# An antibody against an S4 domain's proline loop

A proline, in a loop that also carries an arginine, marks this site on an RNA-binding S4 domain-containing protein from a Bacillota bacterium. The binder is an antibody Fv, numbered sequentially along each chain. Structures and binding effects here are a model's predictions, not measurements.

Target: MTERVTEVKITTDSIALDQFLKWARVVPSGGMAKQLIQAGQVLVNGRCETKRSRRLTVGDEVEVRGLGRFYLGK

Starting design: VH: QVQLVQSGAEVKKPGASVKLSCKASGFIPANLVISWVRQAPGQGLEWMGEILLSLGLTNYAQKFQGRVTITADTSTSTAYMELSSLRSEDTAVYYCARLLLHDPYGGILIATSYFDSWGQGTLVTVSS VL: DIQMTQSPSSLSASVGDKVTITCHASQGIDNYLAWYQQKPGKAPKPLIYAASNLQSGVPSRFSGGGSGADYTLTISSLQPEDFATYYCQQSYDDHLTFGQGTKVEIK

Predicted complex (target, then binder):
């Protein structure tokens, strides 16, 4: 595997995608999280997601182009 | 640490445009976000917008939507801000600043951001 | 956009005085608040992040407090180098906003 997947632990049962990007330190602002998602730069479980409110749970995988791949754990 | 160096002062007439640059140096993280913040003489700080340098993605303050364009050149780690249809009210010092998402003690405060590095500022004077 | 209102807009104080500056957000911002100090002709300097955490190198006479929509910056014993303008800034919303500033002047 040439690309690392970073485990990110969440403390709640679920988290919105835009909140997750801030929590995982992918971006420093909610506005930038919104722009990434709406520009199609974010994949959830291999599929492009454009809704910033998409709920994520443990076991989900998030990929952000140019910024990394992340796995939700607890 | 990121260091930010801005282009020099500008004098413009009403109706013109100005394009300012902000070169980042030092260790450039993949998630570098640069904001533009202006300050008219004797006035407060006003956030204009931001760019994620690596991807060129922007987010603009409502007040400047339609007049401001922020761009990046990733090969030189330089952000640009262009403000069009200048008016005398646009006379200000324009800063670029890095928005840092930081909590060195384990993430409990990671959702908060602040401007940890600022450029030296660029005076733009708009006069007839 | 979230509007940030600082109080007072200006104040005069003597060295040694306790100074309190307030910042009111138009909605709750969940401690997504920073404070900056700016001296004439200089870029702002960060003082406080996440409402209450001191930036490295900031003297312990500075403290931040509050929650929800209402926050404070306190200088416990004003020093000559503390005469400056202070700004709050929220990072909760999609667009960042600053308070209008509080100028602290020597009496």
């Amino acid at each position: 595997m040439t690309e690392r997947v970073t485990e990110v632990k969440i403390t709640t049962d679920s988290i919105a995608l835009d909140q997750f990007l801030k929590w995982a330190r992918v971006v420093p602002s909610g506005g930038m999280a919104k722009q990434l998602i709406q520009a199609g730069q974010v994949l959830v479980n291999g599929r492009c997601e454009t809704k910033r409110s998409r709920r994520l749970t443990v076991g989900d995988e998030v990929e952000v182009r140019g910024l990394g791949r992340f796995y939700l754990g607890k | 640490q990121v260091q930010l160096v801005q282009s020099g002062a500008e004098v413009k007439k009403p109706g013109a445009s100005v394009k300012l640059s902000c070169k980042a140096s030092g260790f450039i993280p993949a998630n570098l976000v640069i904001s533009w913040v202006r300050q008219a003489p004797g006035q407060g700080l006003e956030w204009m917008g931001e760019i994620l340098l690596s991807l060129g993605l922007t987010n603009y303050a409502q007040k400047f939507q339609g007049r401001v364009t922020i761009t990046a050149d990733t090969s030189t780690s330089t952000a640009y801000m262009e403000l069009s249809s200048l008016r005398s009210e646009d006379t200000a010092v324009y800063y670029c600043a890095r928005l840092l998402l930081h909590d060195p003690y384990g993430g409990i405060l990671i959702a908060t951001s602040y401007f940890d590095s600022w450029g030296q500022g660029t005076l733009v004077t708009v006069s007839s | 956009d979230i509007q940030m209102t600082q109080s007072p807009s200006s104040l005069s104080a003597s060295v040694g005085d306790k100074v309190t500056i307030t910042c009111h957000a138009s909605q709750g911002i969940d401690n997504y608040l920073a404070w900056y100090q700016q001296k004439p002709g200089k870029a702002p300097k960060p003082l406080i992040y996440a409402a209450s955490n001191l930036q490295s190198g900031v003297p312990s006479r500075f403290s931040g407090g509050g929650s929800g929509a209402d926050y404070t910056l306190t200088i416990s014993s004003l020093q000559p180098e503390d005469f400056a303008t202070y700004y709050c800034q929220q990072s909760y919303d999609d667009h960042l906003t600053f308070g209008q500033g509080t100028k602290v002047e020597i009496k």

Each variant is compared with the template, the best design so far.

## Around the target's Pro28 and Ser29

Q: Heavy Ala30 grazes target Leu67, and heavy Glu50 hydrogen-bonds to target Ser29 and packs on Met32. Should I worry about changing alanine 30 to isoleucine and glutamate 50 to asparagine?

A: Yes, binding is predicted to worsen. Ile30 packs on Leu67, but the pose shifts and Asn50 loses the hydrogen bond, perhaps because it is shorter.

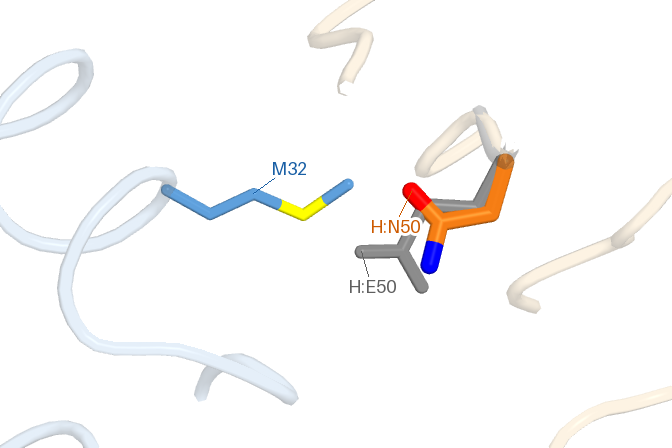
Heavy glutamate 50 to asparagine near target Met32, with the old side chain gray, the new orange and the target blue. Each close-up shows one of several predicted models, with close polar atoms joined by dashes; the description keeps to bonds found in a majority of the models.

Q: Heavy Leu99 rests on target Pro28, while light Asp94 touches target Gly31 and pairs with Arg52. Any benefit from leucine 99 to phenylalanine with aspartate 94 to glycine?

A: None; the pair is a predicted liability. Phe99 still meets Pro28 in a shifted pose, but glycine cannot form the salt bridge, a plausible cost.

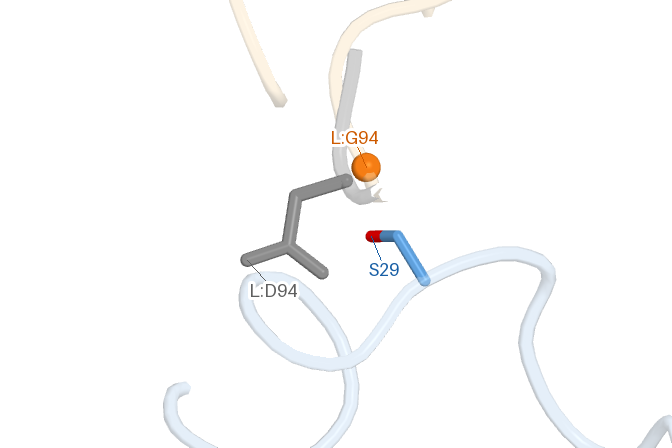
Light aspartate 94 to glycine near target Ser29.

## The rim and the heavy-chain loops

Q: Heavy Ile110 has no steady contact, and light Tyr32 brushes target Lys22. Is isoleucine 110 to arginine with tyrosine 32 to phenylalanine favourable?

A: Yes, favourable in the model, and this becomes the template. Heavy Asn59 gains target Gln35, but neither substituted position gains a contact, so the cause is unclear.

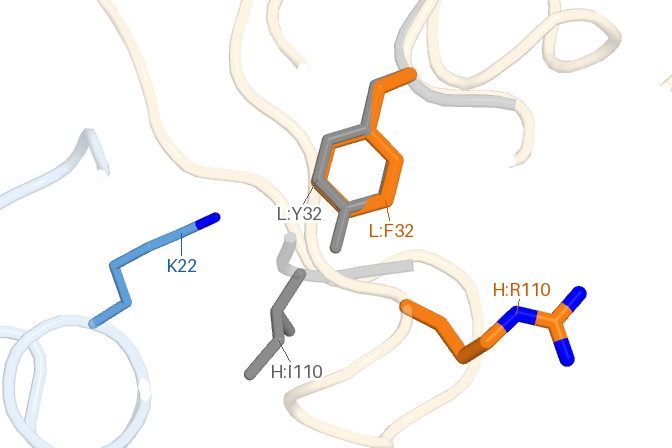
Heavy isoleucine 110 to arginine and light tyrosine 32 to phenylalanine, with target Lys22.

Q: Heavy Asn31 hydrogen-bonds to target Arg25's backbone, Ser54 grazes target Leu67, Asn59 touches target Gly31 and Gln35, and Leu109 lacks steady contact. Is binding diminished by asparagines 31 and 59 to serine, serine 54 to asparagine and leucine 109 to phenylalanine?

A: Yes, predicted binding is greatly diminished. Phe109 reaches Arg25, but the shorter serines lose the backbone bond and the Gln35 contact, which may matter more.

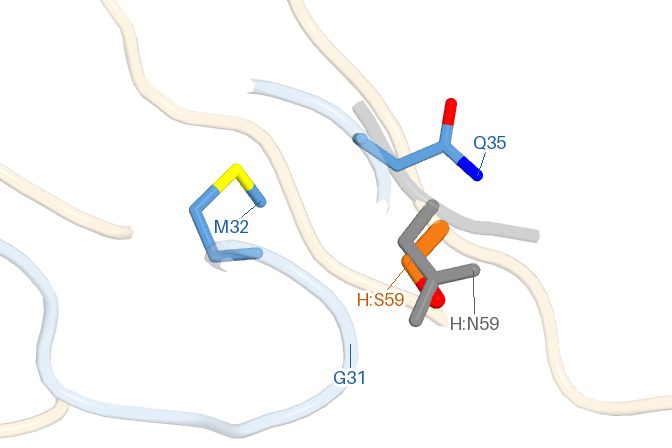
Heavy asparagine 59 to serine beside target Gly31, Met32 and Gln35.

Q: Heavy Leu55 skims target Leu36, Arg65 and Leu67; Asn59 touches target Gly31 and Gln35; Leu99 and Leu101 share target Pro28. Up, down or flat after leucine 55 to glycine, asparagine 59 to aspartate, leucine 99 to valine and leucine 101 to tyrosine?

A: Sharply down, by prediction. The model cannot place the antibody reliably, so no single substitution can be blamed.

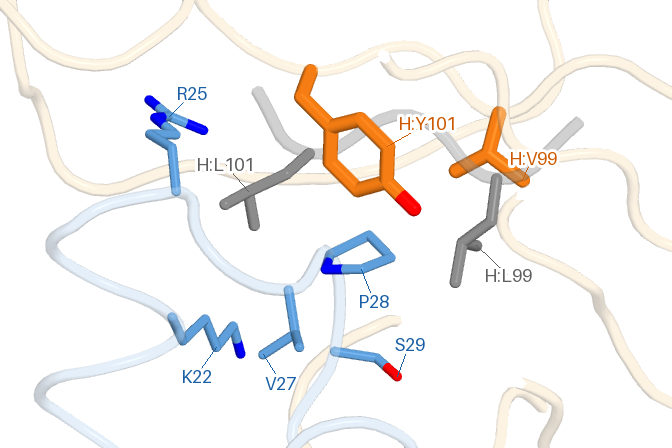
Heavy leucine 101 to tyrosine and leucine 99 to valine near target Arg25 and Pro28.

## The target's Met32 helix

Q: Heavy Leu57 packs on target Leu36. Does leucine 57 to isoleucine weaken binding?

A: No, it is predicted to strengthen it, and joins the template. Ile57 covers target Met32, Gln35 and Leu36, so its branching may fit this helix better. Heavy Ile108 and Leu109 also gain contacts, though Glu50 loses its hydrogen bond.

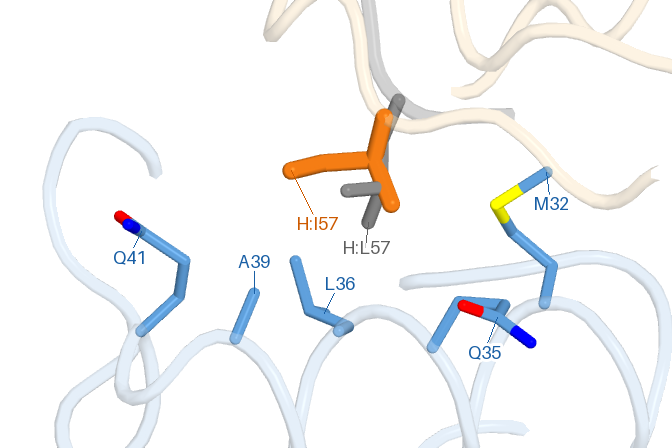
Heavy leucine 57 to isoleucine against target Met32, Gln35 and Leu36.

## Around the target's Arg25

Q: Heavy Leu100 has no steady contact, while Leu101 lies against target Lys22, Arg25 and Pro28. Might leucine 100 to isoleucine with leucine 101 to phenylalanine hurt?

A: Yes, modelled binding worsens. Phe101 keeps the same partners, while heavy Leu55 and Ile108 lose their packing. The ring may fit awkwardly in this version of the loop.

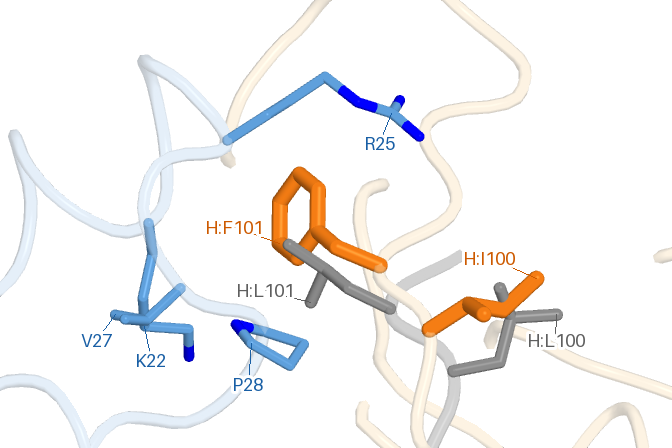
Heavy leucine 101 to phenylalanine and leucine 100 to isoleucine near target Arg25 and Pro28.

Q: With heavy Leu101 on those same three residues, is there any gain from leucine 101 to valine alone?

A: None; a loss is predicted. Valine keeps target Arg25 and Pro28 but loses Lys22, suggesting it is too short.

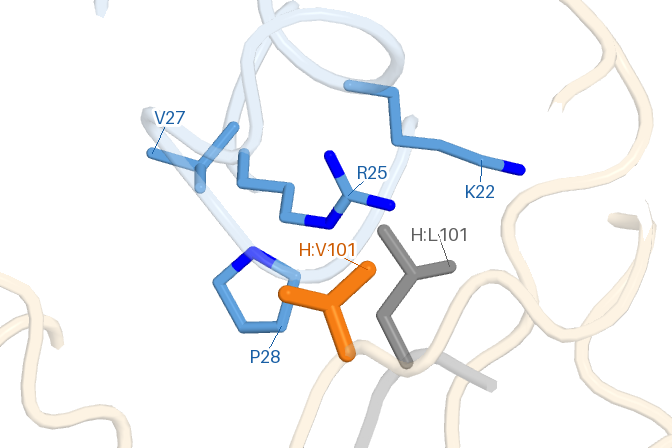
Heavy leucine 101 to valine near target Lys22, Arg25 and Pro28.

Q: Heavy Asn31 bonds to target Arg25's backbone, and Leu99 sits on target Pro28. Could you say whether asparagine 31 to serine with leucine 99 to isoleucine is favourable?

A: Unfavourable, as computed. Ile99 keeps Pro28, but the pose moves and Ser31 loses the hydrogen bond, again a possible cause.

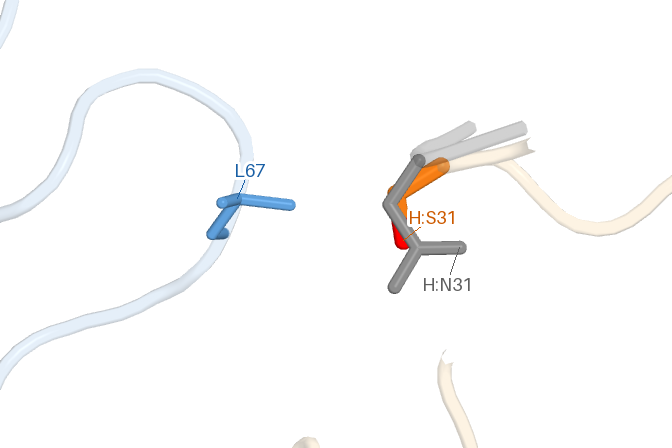
Heavy asparagine 31 to serine near target Leu67.

Q: Heavy Leu101 spans target Lys22, Arg25 and Pro28, and Gly107 brushes target Trp23. Is binding diminished by leucine 101 to methionine with glycine 107 to phenylalanine?

A: Yes, the model finds it diminished. Both keep their contacts, but heavy Ile108 leaves target Ile10 and Ile15. Replacing a flexible glycine may reshape the loop.

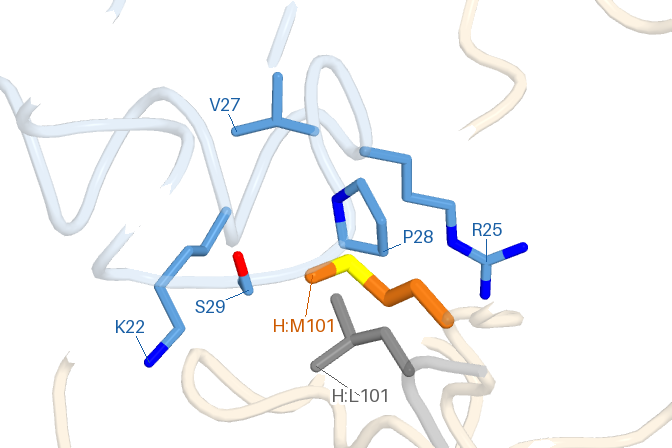
Heavy leucine 101 to methionine near target Lys22, Arg25 and Pro28.

Q: Heavy Glu50 packs on target Met32 and Leu101 on target Lys22, Arg25 and Pro28; Gly106 grazes target Trp23, and Ser113 target Pro28 and Ser29. Which way does binding go after glutamate 50 to tryptophan, leucine 101 to glutamate, glycine 106 to isoleucine and serine 113 to methionine?

A: Far down in the prediction, with no dependable pose. Added bulk and a charge beside Pro28 are both suspects.

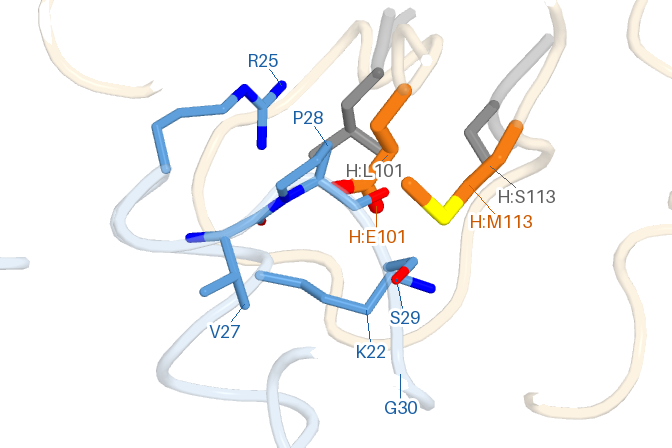
Heavy leucine 101 to glutamate and serine 113 to methionine, overlaid on the template's pose near target Arg25 and Pro28.

Q: Heavy Leu101 holds its three partners; heavy Leu100, heavy His102 and light His95 lack steady contacts. Does combining leucine 100 to isoleucine, leucine 101 to phenylalanine, histidine 102 to glycine and histidine 95 to proline weaken binding?

A: No, predicted binding strengthens, and all four enter the template. In a shifted pose, Phe101 hydrogen-bonds to target Arg25 through its backbone and packs from Arg25 to Pro28. Heavy Glu50 and Asn59 bond to target Ser29, while heavy Asn31 loses its bond. Since the first two substitutions fare worse by themselves, Gly102, Pro95 or both probably let the ring settle.

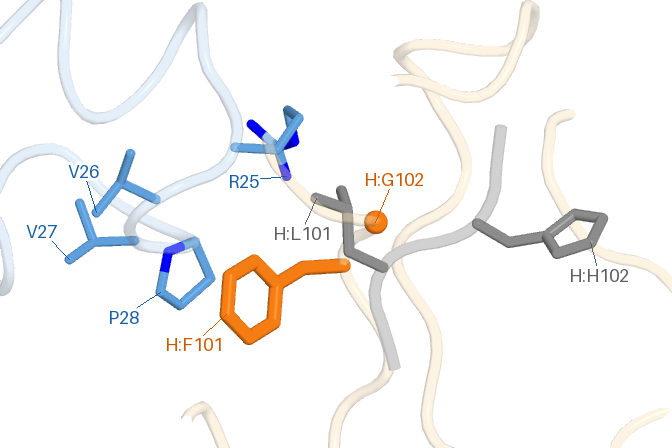
Heavy leucine 101 to phenylalanine and histidine 102 to glycine beside target Arg25, Val26, Val27 and Pro28.

## Across the helix, loop and strands

Q: Heavy Leu55 skims target Leu36, Gln41 and Arg65, and heavy Ile57 packs on target Gln35 and Leu36. Light Phe32 grazes target Arg25, and light Asp93 pairs with target Lys22. Is it risky to change leucine 55 to proline, isoleucine 57 to methionine, phenylalanine 32 to tyrosine and aspartate 93 to asparagine?

A: Yes, predicted binding is much worse. Met57 keeps the helix, but the pose shifts, neutral Asn93 loses the salt bridge, and heavy Pro104 and Tyr105 lose contacts with the target's strands. Any of these may contribute.

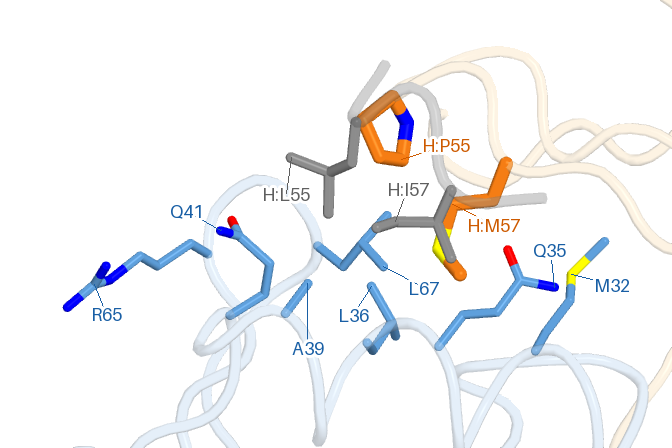
Heavy isoleucine 57 to methionine and leucine 55 to proline near target Met32, Gln35 and Leu36.

Q: Heavy Phe101 covers target Arg25 through Pro28. Any benefit from phenylalanine 101 to lysine?

A: None; it is a severe predicted liability, leaving no trustworthy pose. A positive charge probably suits neither the nonpolar patch nor neighbouring Arg25.

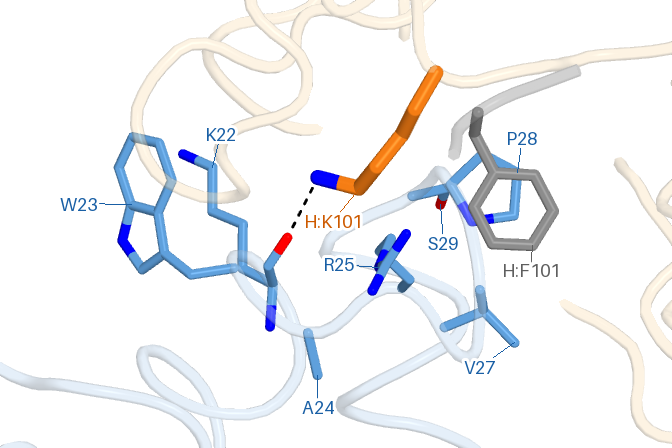
Heavy phenylalanine 101 to lysine near target Arg25, Val27 and Pro28.

Q: Heavy Thr58 brushes target Gln35, and Pro104 rests on target Phe70. Is threonine 58 to serine with proline 104 to tyrosine favourable?

A: It is predicted to be neutral, and the template stays. Tyr104 trades Phe70 for target Val8, Ala24 and a hydrogen bond to Lys9's backbone, apparently an even exchange.

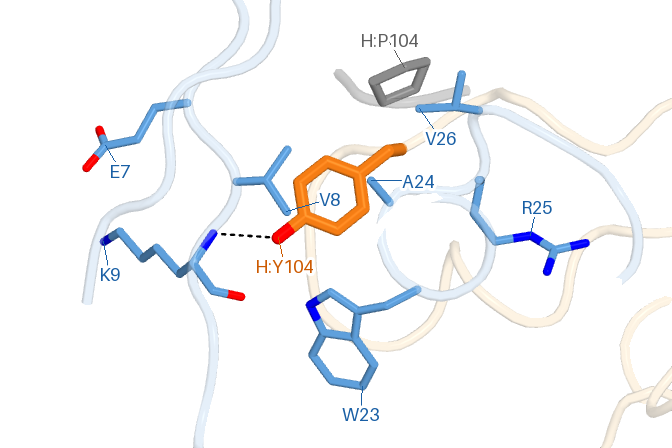
Heavy proline 104 to tyrosine near target Val8, Lys9 and Ala24.

## What the target wants

The best design, predicted to bind far better than the start, carries heavy Ile57, Ile100, Phe101, Gly102 and Arg110, with light Phe32 and Pro95.

Final design: VH: QVQLVQSGAEVKKPGASVKLSCKASGFIPANLVISWVRQAPGQGLEWMGEILLSLGITNYAQKFQGRVTITADTSTSTAYMELSSLRSEDTAVYYCARLIFGDPYGGILRATSYFDSWGQGTLVTVSS VL: DIQMTQSPSSLSASVGDKVTITCHASQGIDNFLAWYQQKPGKAPKPLIYAASNLQSGVPSRFSGGGSGADYTLTISSLQPEDFATYYCQQSYDDPLTFGQGTKVEIK

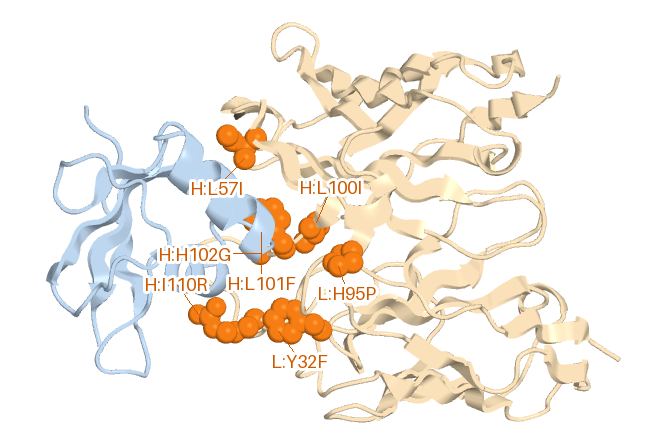
The final complex, target pale blue and binder pale orange, with changed side chains as orange spheres.

The predictions favor nonpolar cover for target Pro28 from heavy Val33, Leu99 and Phe101, the ring paying off only alongside heavy Gly102 and light Pro95. The Met32 helix suits heavy Leu52 and Ile57. Target Ser29 takes hydrogen bonds from heavy Glu50 and Asn59, and target Lys22 a negative partner in light Asp93. At the edge, heavy Arg110 meets target Trp23, and heavy Pro104 and Tyr105 rest on the strands.

The predictions disfavor lysine or a small side chain at heavy 101. Variants that shorten heavy Asn31 or Glu50, or remove light Asp93 or Asp94, also fare worse, though always with other substitutions present.